# Mutating a nanobody against a Streptomyces I36 family protein

The target is a peptidase inhibitor family I36 protein from Streptomyces: MKDKMIISKRAVQTAVAVACAVFGLAGPASASTAGANACTSGNSCASISGLTGHAAANNNGADCAYKNLCLYTGTNYTGTRYDLYSCKTYYLLKWYGNGSYVNNETANAVANYYDENGGYLHSDVPGMKSGQMDYSPVWSVRNC

The starting binder is a nanobody, numbered sequentially like the target: EVQLVESGGGLVQAGGSLRLSCVASGIIINNNLMAWYRQPPGNERDWVATIQNGQTYIADSVKGRFTVSRDNAKNTLYLQMNSLEPEDTATYYCWDAQYDIWGQGTLVTVSS

In silico complex, binder last:
């Protein structure tokens, strides 16, 4: 239940940091180095366990239906939208970069975001939205 | 009894300012996640501002005009509203998310 992808996220973050530090000049040609981080950085492989993603409508988050917390893999409510409807803890898989959120939940709901060790990071409440949210430290969200 | 009581609403001309207060009793609001909402006449309740600890968040529609703050010594949450517009006319409510309690609301009317 708290089977965290700690090793994957840590290894990805370490490798990205080392690779970025090394590569002003080195590297044989490019493409393998540039492509090596496709599912180890950014949000291109991001998902939420148990949820099906939907293509964002790119309408400033107006596609987030009432009663949902919506997490977007892209900034400014773009990319893939995940709809968090039920009061429970959701686990984020491979969210390594900036995305966005819309909280369109019913009154009195609170979304709480936690790191890999269960440490508190952020809360949002109904009506809040942000076009830029750094998901790289986020491992879970409890939407209640 | 645990209670939040808003005050400071009233009639003000466009361009004016008001400061709303939300006084808590029966609980200590220090560091609680708290928010201001407003309900325009005939419309649904809209989020205005949130505070958690010292961190604040303001709705885009009022960013730059409204600020939220908390005075722990007075156990009071504030909403400072500047450059008021007729569209800001609403009943304003405070909410303590930690205890899930609402105030009764205070009416703000902004005339042209």
């Amino acid at each position: 239940m708290k089977d965290k992808m700690i090793i994957s996220k840590r290894a990805v973050q370490t490798a990205v940091a080392v690779a970025c530090a090394v590569f002003g000049l080195a590297g044989p040609a490019s493409a393998s180095t540039a492509g090596a981080n496709a599912c180890t950085s950014g949000n291109s492989c991001a998902s939420i366990s148990g949820l099906t993603g939907h293509a964002a409508a790119n309408n400033n988050g107006a596609d987030c239906a009432y009663k949902n917390l919506c997490l977007y893999t892209g900034t400014n409510y773009t990319g893939t939208r995940y709809d968090l409807y039920s009061c429970k803890t959701y686990y984020l898989l491979k969210w390594y970069g900036n995305g966005s959120y819309v909280n369109n939940e019913t009154a009195n709901a609170v979304a709480n975001y936690y790191d890999e060790n269960g440490g508190y990071l952020h809360s949002d409440v109904p009506g809040m939205k942000s076009g830029q949210m750094d998901y790289s430290p986020v491992w879970s969200v409890r939407n209640c | 009894e645990v209670q939040l009581v808003e005050s400071g609403g009233g009639l003000v001309q466009a361009g004016g300012s008001l400061r709303l207060s939300c006084v808590a009793s029966g609980i200590i609001i220090n560091n609680n996640l708290m928010a201001w909402y407003r309900q325009p006449p005939g419309n649904e309740r809209d989020w205005v501002a949130t505070i958690q600890n010292g961190q604040t968040y303001i709705a885009d529609s009022v960013k730059g005009r409204f600020t939220v703050s908390r005075d722990n010594a007075k156990n009071t949450l504030y909403l400072q509203m500047n450059s008021l517009e007729p569209e800001d006319t609403a009943t304003y409510y405070c909410w303590d998310a930690q205890y899930d309690i609402w105030g009764q609301g205070t009416l703000v009317t902004v005339s042209s």

Every structure and effect described here comes from computational prediction, not from measurement.

## Candidate 1

How does L33→Q/T50→D/Y57→E affect the binder's predicted affinity for the target?

Result: Predicted affinity falls sharply, so the starting design remains the baseline. There, binder L33 in CDR1 lies against target V110, S123 and V125. In CDR2, T50 and Y57 both meet target M128, and Y57 also reaches H122. The variant has no reliable pose. An amide and two acids probably suit this largely nonpolar surface poorly, though their effects cannot be separated.

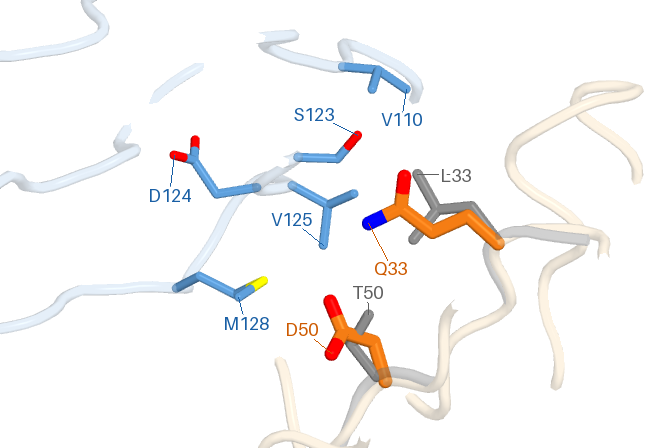
L33→Q and T50→D overlaid on the earlier pose, with old side chains gray, new ones orange, and target V110, S123, V125 and M128 blue. These views use one predicted model apiece and draw its polar contacts as dashes; the text follows the consensus of the predictions, so the two can differ.

## Candidate 2

True or false: is the Q55→R/D100→N variant predicted to bind less tightly than the baseline?

Result: False; it is predicted to bind more tightly and becomes the baseline. In CDR3, binder N100 stays against target N108 but lacks the hydrogen bond that D100 makes. Position 55 in CDR2 has no lasting contact before or after. The contacts do not explain the gain, although both mutations make the binder's net charge more positive, which may matter.

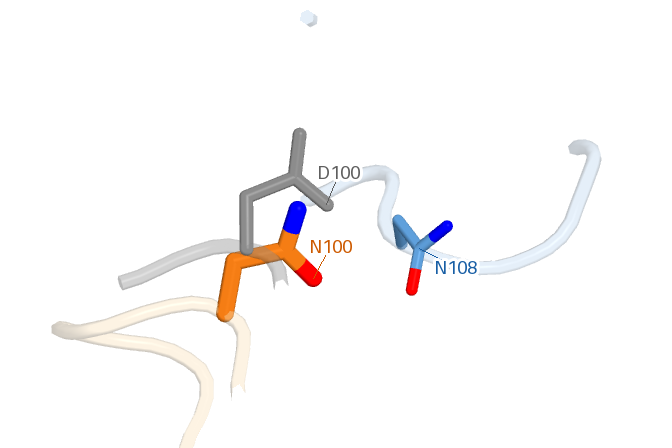
D100→N beside target N108.

## Candidate 3

Does W95→F hurt or help binding in the model?

Result: It hurts predicted binding badly and is dropped. Binder W95 in CDR3 spans target loop residues N108, V110 and V125, whereas the F95 variant cannot be placed with confidence. Phenylalanine is also aromatic, so the site seems to need something more, perhaps the breadth of tryptophan's double ring.

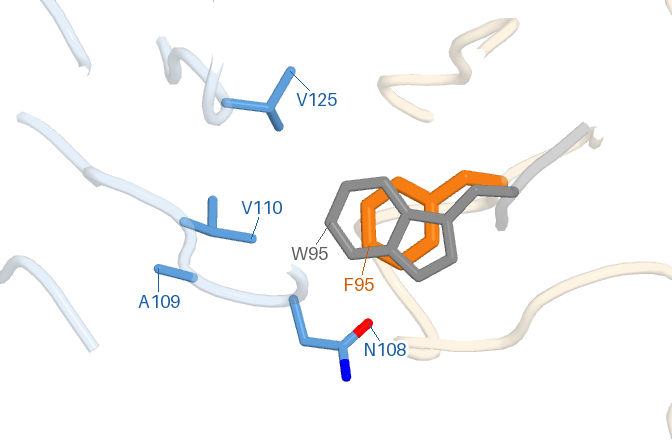
W95→F with target N108, A109, V110 and V125.

## Candidate 4

What is the expected affinity change for the Q52→D variant?

Result: An increase is expected, and this becomes the baseline. Binder Q52 in CDR2 only grazes target Y120, while D52 rests against it and forms a hydrogen bond. Binder L33 also regains contact with target S123. The shorter side chain probably puts a good hydrogen bond acceptor at a suitable distance from the tyrosine.

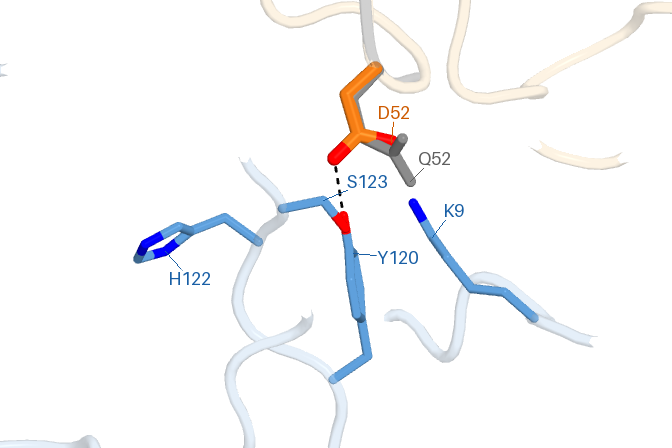
Q52→D near target K9, Y120, H122 and S123, with the old binder overlaid on the new pose.

## Candidate 5

If the baseline acquires Y99→V, which way would predicted binding move?

Result: Probably nowhere; the prediction stays about flat, and Y99 is kept. Neither side chain at this CDR3 position holds a contact with the target, which likely explains why a ring and a small branched group serve equally well.

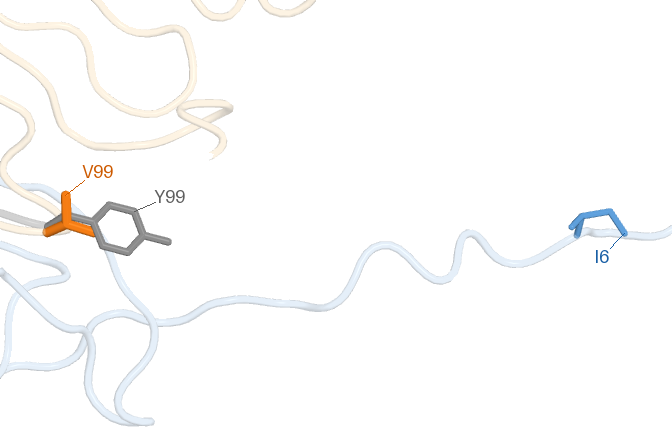
Y99→V with target I6.

## Candidate 6

Is L33→V/N53→R/G54→S likely to strengthen binding?

Result: Yes, predicted binding improves, and all three mutations enter the baseline. Binder V33 keeps L33's contact with target S123 but no longer reaches V110 or V125. In CDR2, R53 lies against target Y120, a contact N53 lacks, while position 54 stays out of contact.

Neighbors adjust too. Binder D52 gains a hydrogen bond to the backbone of target S123, and binder A97 meets target V110. Binder R55 trades a hydrogen bond with the target's L121 backbone for contact with H122. Arginine pairs well with aromatic rings, and a smaller residue at 33 may let CDR2 settle closer, but no mutation can be credited alone.

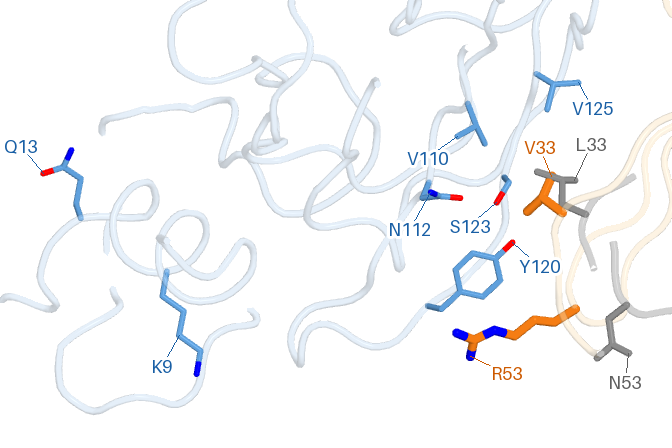
L33→V and N53→R with target V110, Y120, S123 and V125.

## Candidate 7

What effect does R55→K/N100→D have on modelled affinity?

Result: Modelled affinity decreases, and the baseline stands. Binder R55 leans on target H122, whereas K55 merely brushes L121. Position 100 meets target N108 either way. Binder Y57 picks up H122, including a hydrogen bond, and W95 replaces A97 at target V110. Lysine keeps the charge but lacks arginine's flat tip, which may suit the histidine ring. The return of an acid at 100 could equally be responsible.

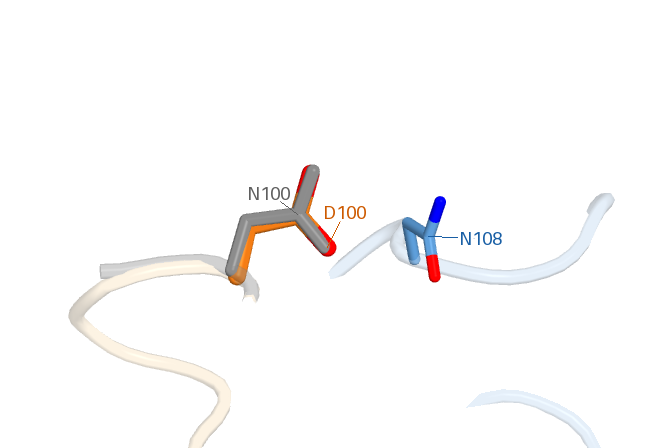
N100→D beside target N108.

## Candidate 8

True or false: is the D52→G/W95→M variant expected to bind less tightly than the baseline?

Result: True, it is predicted to bind far less tightly and is set aside. Binder G52 loses D52's hydrogen bonds to target Y120 and the S123 backbone. M95 keeps W95's contact with target V125 but not N108. The binder shifts position, and its R55 leaves target H122. Weakening two separate anchors at once is a plausible cause.

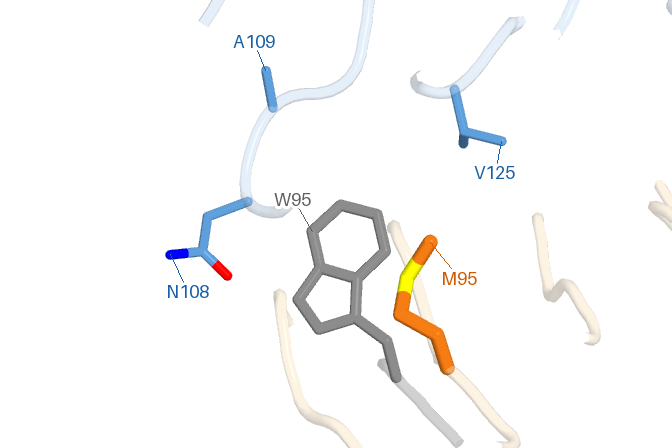
W95→M with target N108, A109 and V125.

## Candidate 9

Does D52→P help or hurt predicted binding?

Result: It hurts the prediction greatly, so D52 stays. Binder P52 only skims target Y120 and S123, and both hydrogen bonds disappear. Binder Y57 replaces R55 at target H122, and A97 leaves target V110. Proline's side chain cannot form hydrogen bonds, and its ring may also distort CDR2.

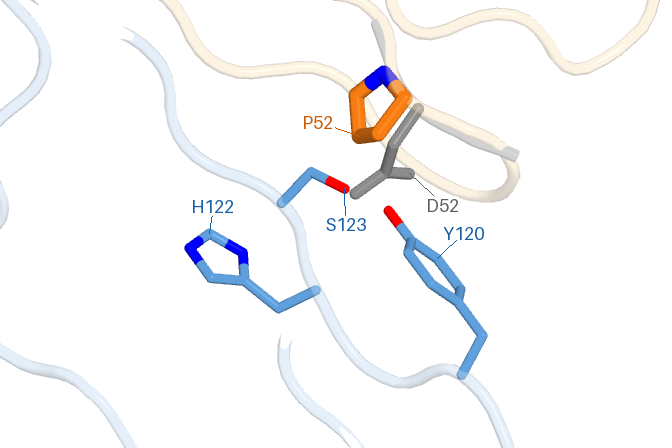
D52→P with target Y120, H122 and S123.

## Candidate 10

What change in affinity is expected from V33→E?

Result: A large decrease is predicted, and V33 is kept. Binder V33 sits against target S123, but with E33 no dependable pose emerges. Leucine at this position reaches target V110 and V125, so glutamate would probably bury a charge beside nonpolar groups.

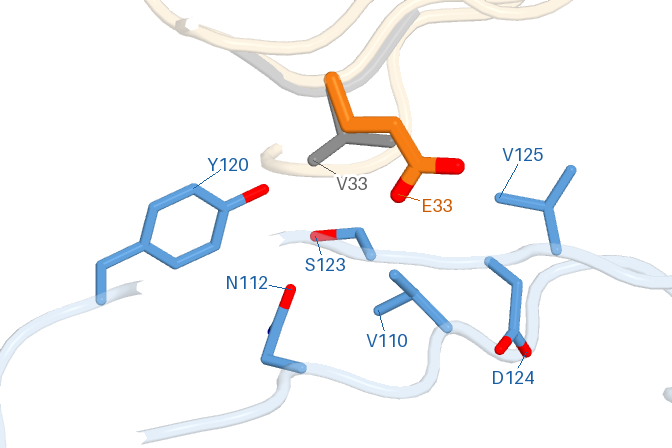
V33→E overlaid on the earlier pose, near target V110, S123 and V125.

## Candidate 11

Suppose the baseline acquires A35→G/T50→P/R53→D: in which direction would modelled binding move?

Result: Steeply downward, most likely, so the baseline holds. Binder A35 in CDR1 lightly touches target V125, T50 meets M128, and R53 meets Y120. The variant's placement is uncertain. Glycine and proline could disturb the binder's fold, while D53 puts a second acid next to D52; any of these might contribute.

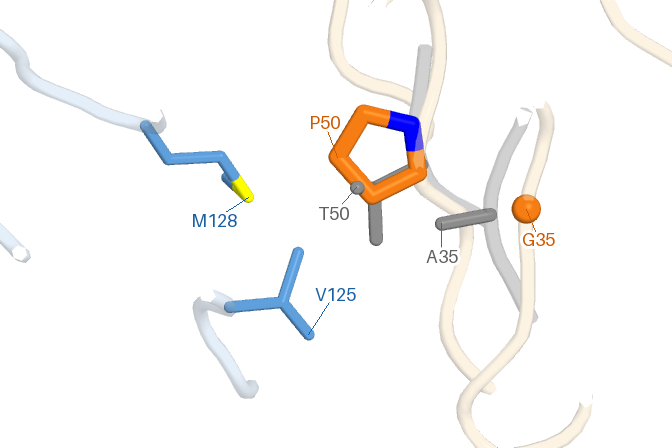
T50→P and A35→G overlaid on the earlier pose, with target V125 and M128.

## Candidate 12

Is Y57→K likely to strengthen binding?

Result: No, it is predicted to weaken binding greatly and is not kept. Binder K57 still touches target M128, as Y57 does, and W95 replaces A97 at target V110. These small changes do not account for the loss. Methionine often favors aromatic neighbors, so a flexible, charged chain may be a poor substitute even when the contact survives.

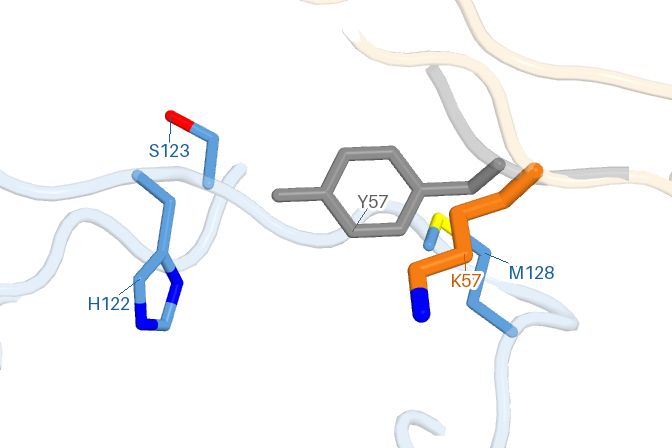
Y57→K with target H122, S123 and M128.

## Candidate 13

How does V33→M/R53→V affect predicted affinity?

Result: Predicted affinity drops sharply, leaving the baseline unchanged. Binder V33 and R53 contact target S123 and Y120 respectively, and the variant finds no trustworthy pose. Methionine may be too long for the space at 33, or valine too short to reach Y120; the pair does not reveal which matters.

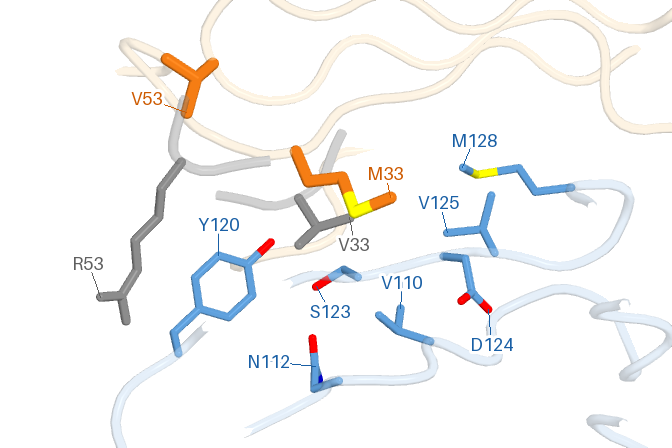
V33→M and R53→V overlaid on the earlier pose, with target V110, Y120, S123 and V125.

## Candidate 14

True or false: does the model have the D52→N/R53→G variant binding less tightly than the baseline?

Result: True, far less tightly in the prediction, and neither mutation is kept. Of D52's contacts, binder N52 retains only the hydrogen bond to target Y120, and G53 loses R53's hold on that tyrosine. The pose moves, separating binder V33, R55 and A97 from target S123, H122 and V110. One hydrogen bond seems insufficient to keep this region seated.

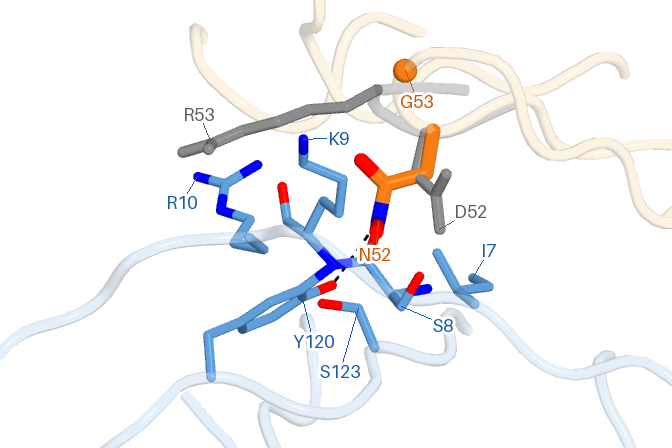
D52→N and R53→G near target Y120 and S123, with the old binder overlaid on the new pose.

## Candidate 15

Is T50→L/D52→S predicted to hurt or help binding?

Result: It hurts predicted binding severely and is discarded. Binder L50 extends T50's contact with target M128 to D124 and V125. S52 keeps the contact and hydrogen bond with target Y120 but loses the S123 backbone. Binder R55 moves from target H122 to hydrogen-bond with the L121 backbone, while Y57 bonds to H122. Added contacts need not mean a better fit: leucine may crowd the site, or serine may be a weaker anchor.

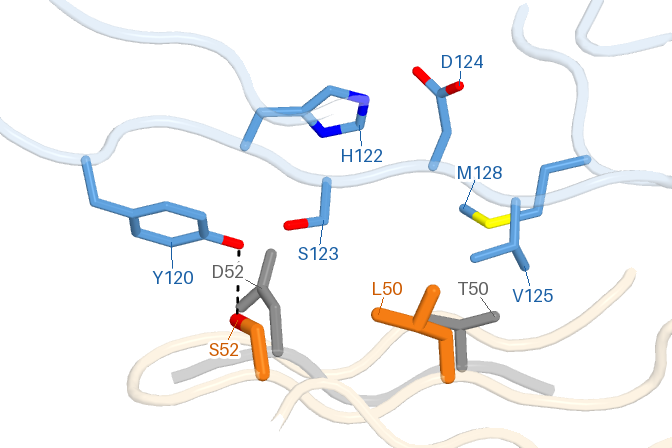
T50→L and D52→S with target Y120, S123, D124, V125 and M128.

## Candidate 16

What is the expected affinity change for N30→S/D52→Q/R55→D?

Result: A large decrease is expected, and the baseline remains. Binder position 30 in CDR1 has no stable contact either way. Q52 preserves both of D52's hydrogen bonds and touches target H122 and S123, but no longer rests against Y120. D55 loses R55's contact with target H122, which binder Y57 now meets, and A97 leaves target V110. Since both hydrogen bonds survive, the poorer packing or the charge reversal at 55 may be to blame.

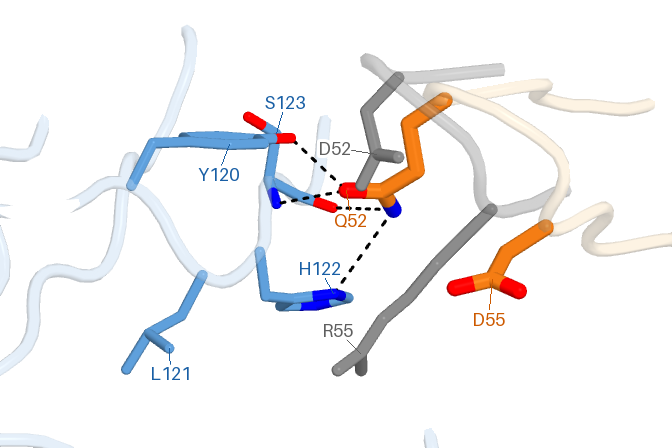
D52→Q and R55→D with target Y120, L121, H122 and S123.

## What this target wants from a binder

The best design overall is candidate 6, which carries L33→V/Q52→D/N53→R/G54→S/Q55→R/D100→N. It has a confidently modelled interface and is predicted to bind far better than the starting design.

Its sequence is: EVQLVESGGGLVQAGGSLRLSCVASGIIINNNVMAWYRQPPGNERDWVATIDRSRTYIADSVKGRFTVSRDNAKNTLYLQMNSLEPEDTATYYCWDAQYNIWGQGTLVTVSS

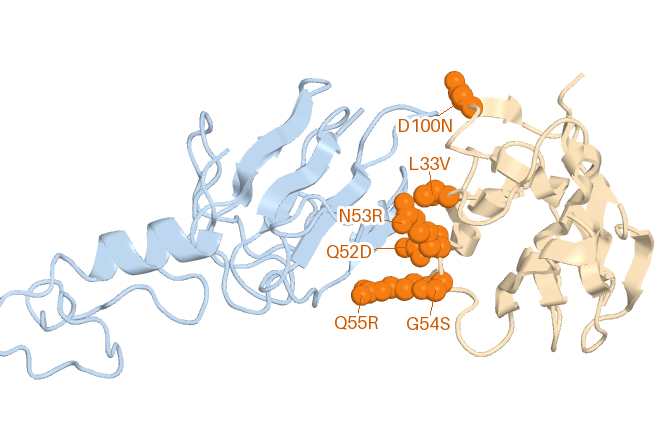
The final complex, with the target pale blue, the binder pale orange, and side chains that differ from the start as orange spheres.

The predictions favor two large aromatic residues on the binder: W95 against target N108 and V125, and Y57 against target M128. In CDR2 they favor aspartate at 52, hydrogen-bonded to target Y120 and the S123 backbone. Arginines at 53 and 55 meet target Y120 and H122, and a compact nonpolar residue at 33 meets S123, although these three, like N100 beside target N108, arrive only in combinations.

Binder T50 and A97 add small side chains against target M128 and V110. Three framework residues, never mutated here, complete the interface: Y37 hydrogen-bonds to the target's P126 backbone, W47 covers target G127 and M128, and W102 hydrogen-bonds to target N108.

The predictions argue most directly against glutamate at 33, proline at 52, lysine at 57 and a smaller ring at 95. Every candidate that replaces D52 or R53 fares far worse, though mostly alongside other mutations. Position 99, outside the interface, appears to leave room for variation.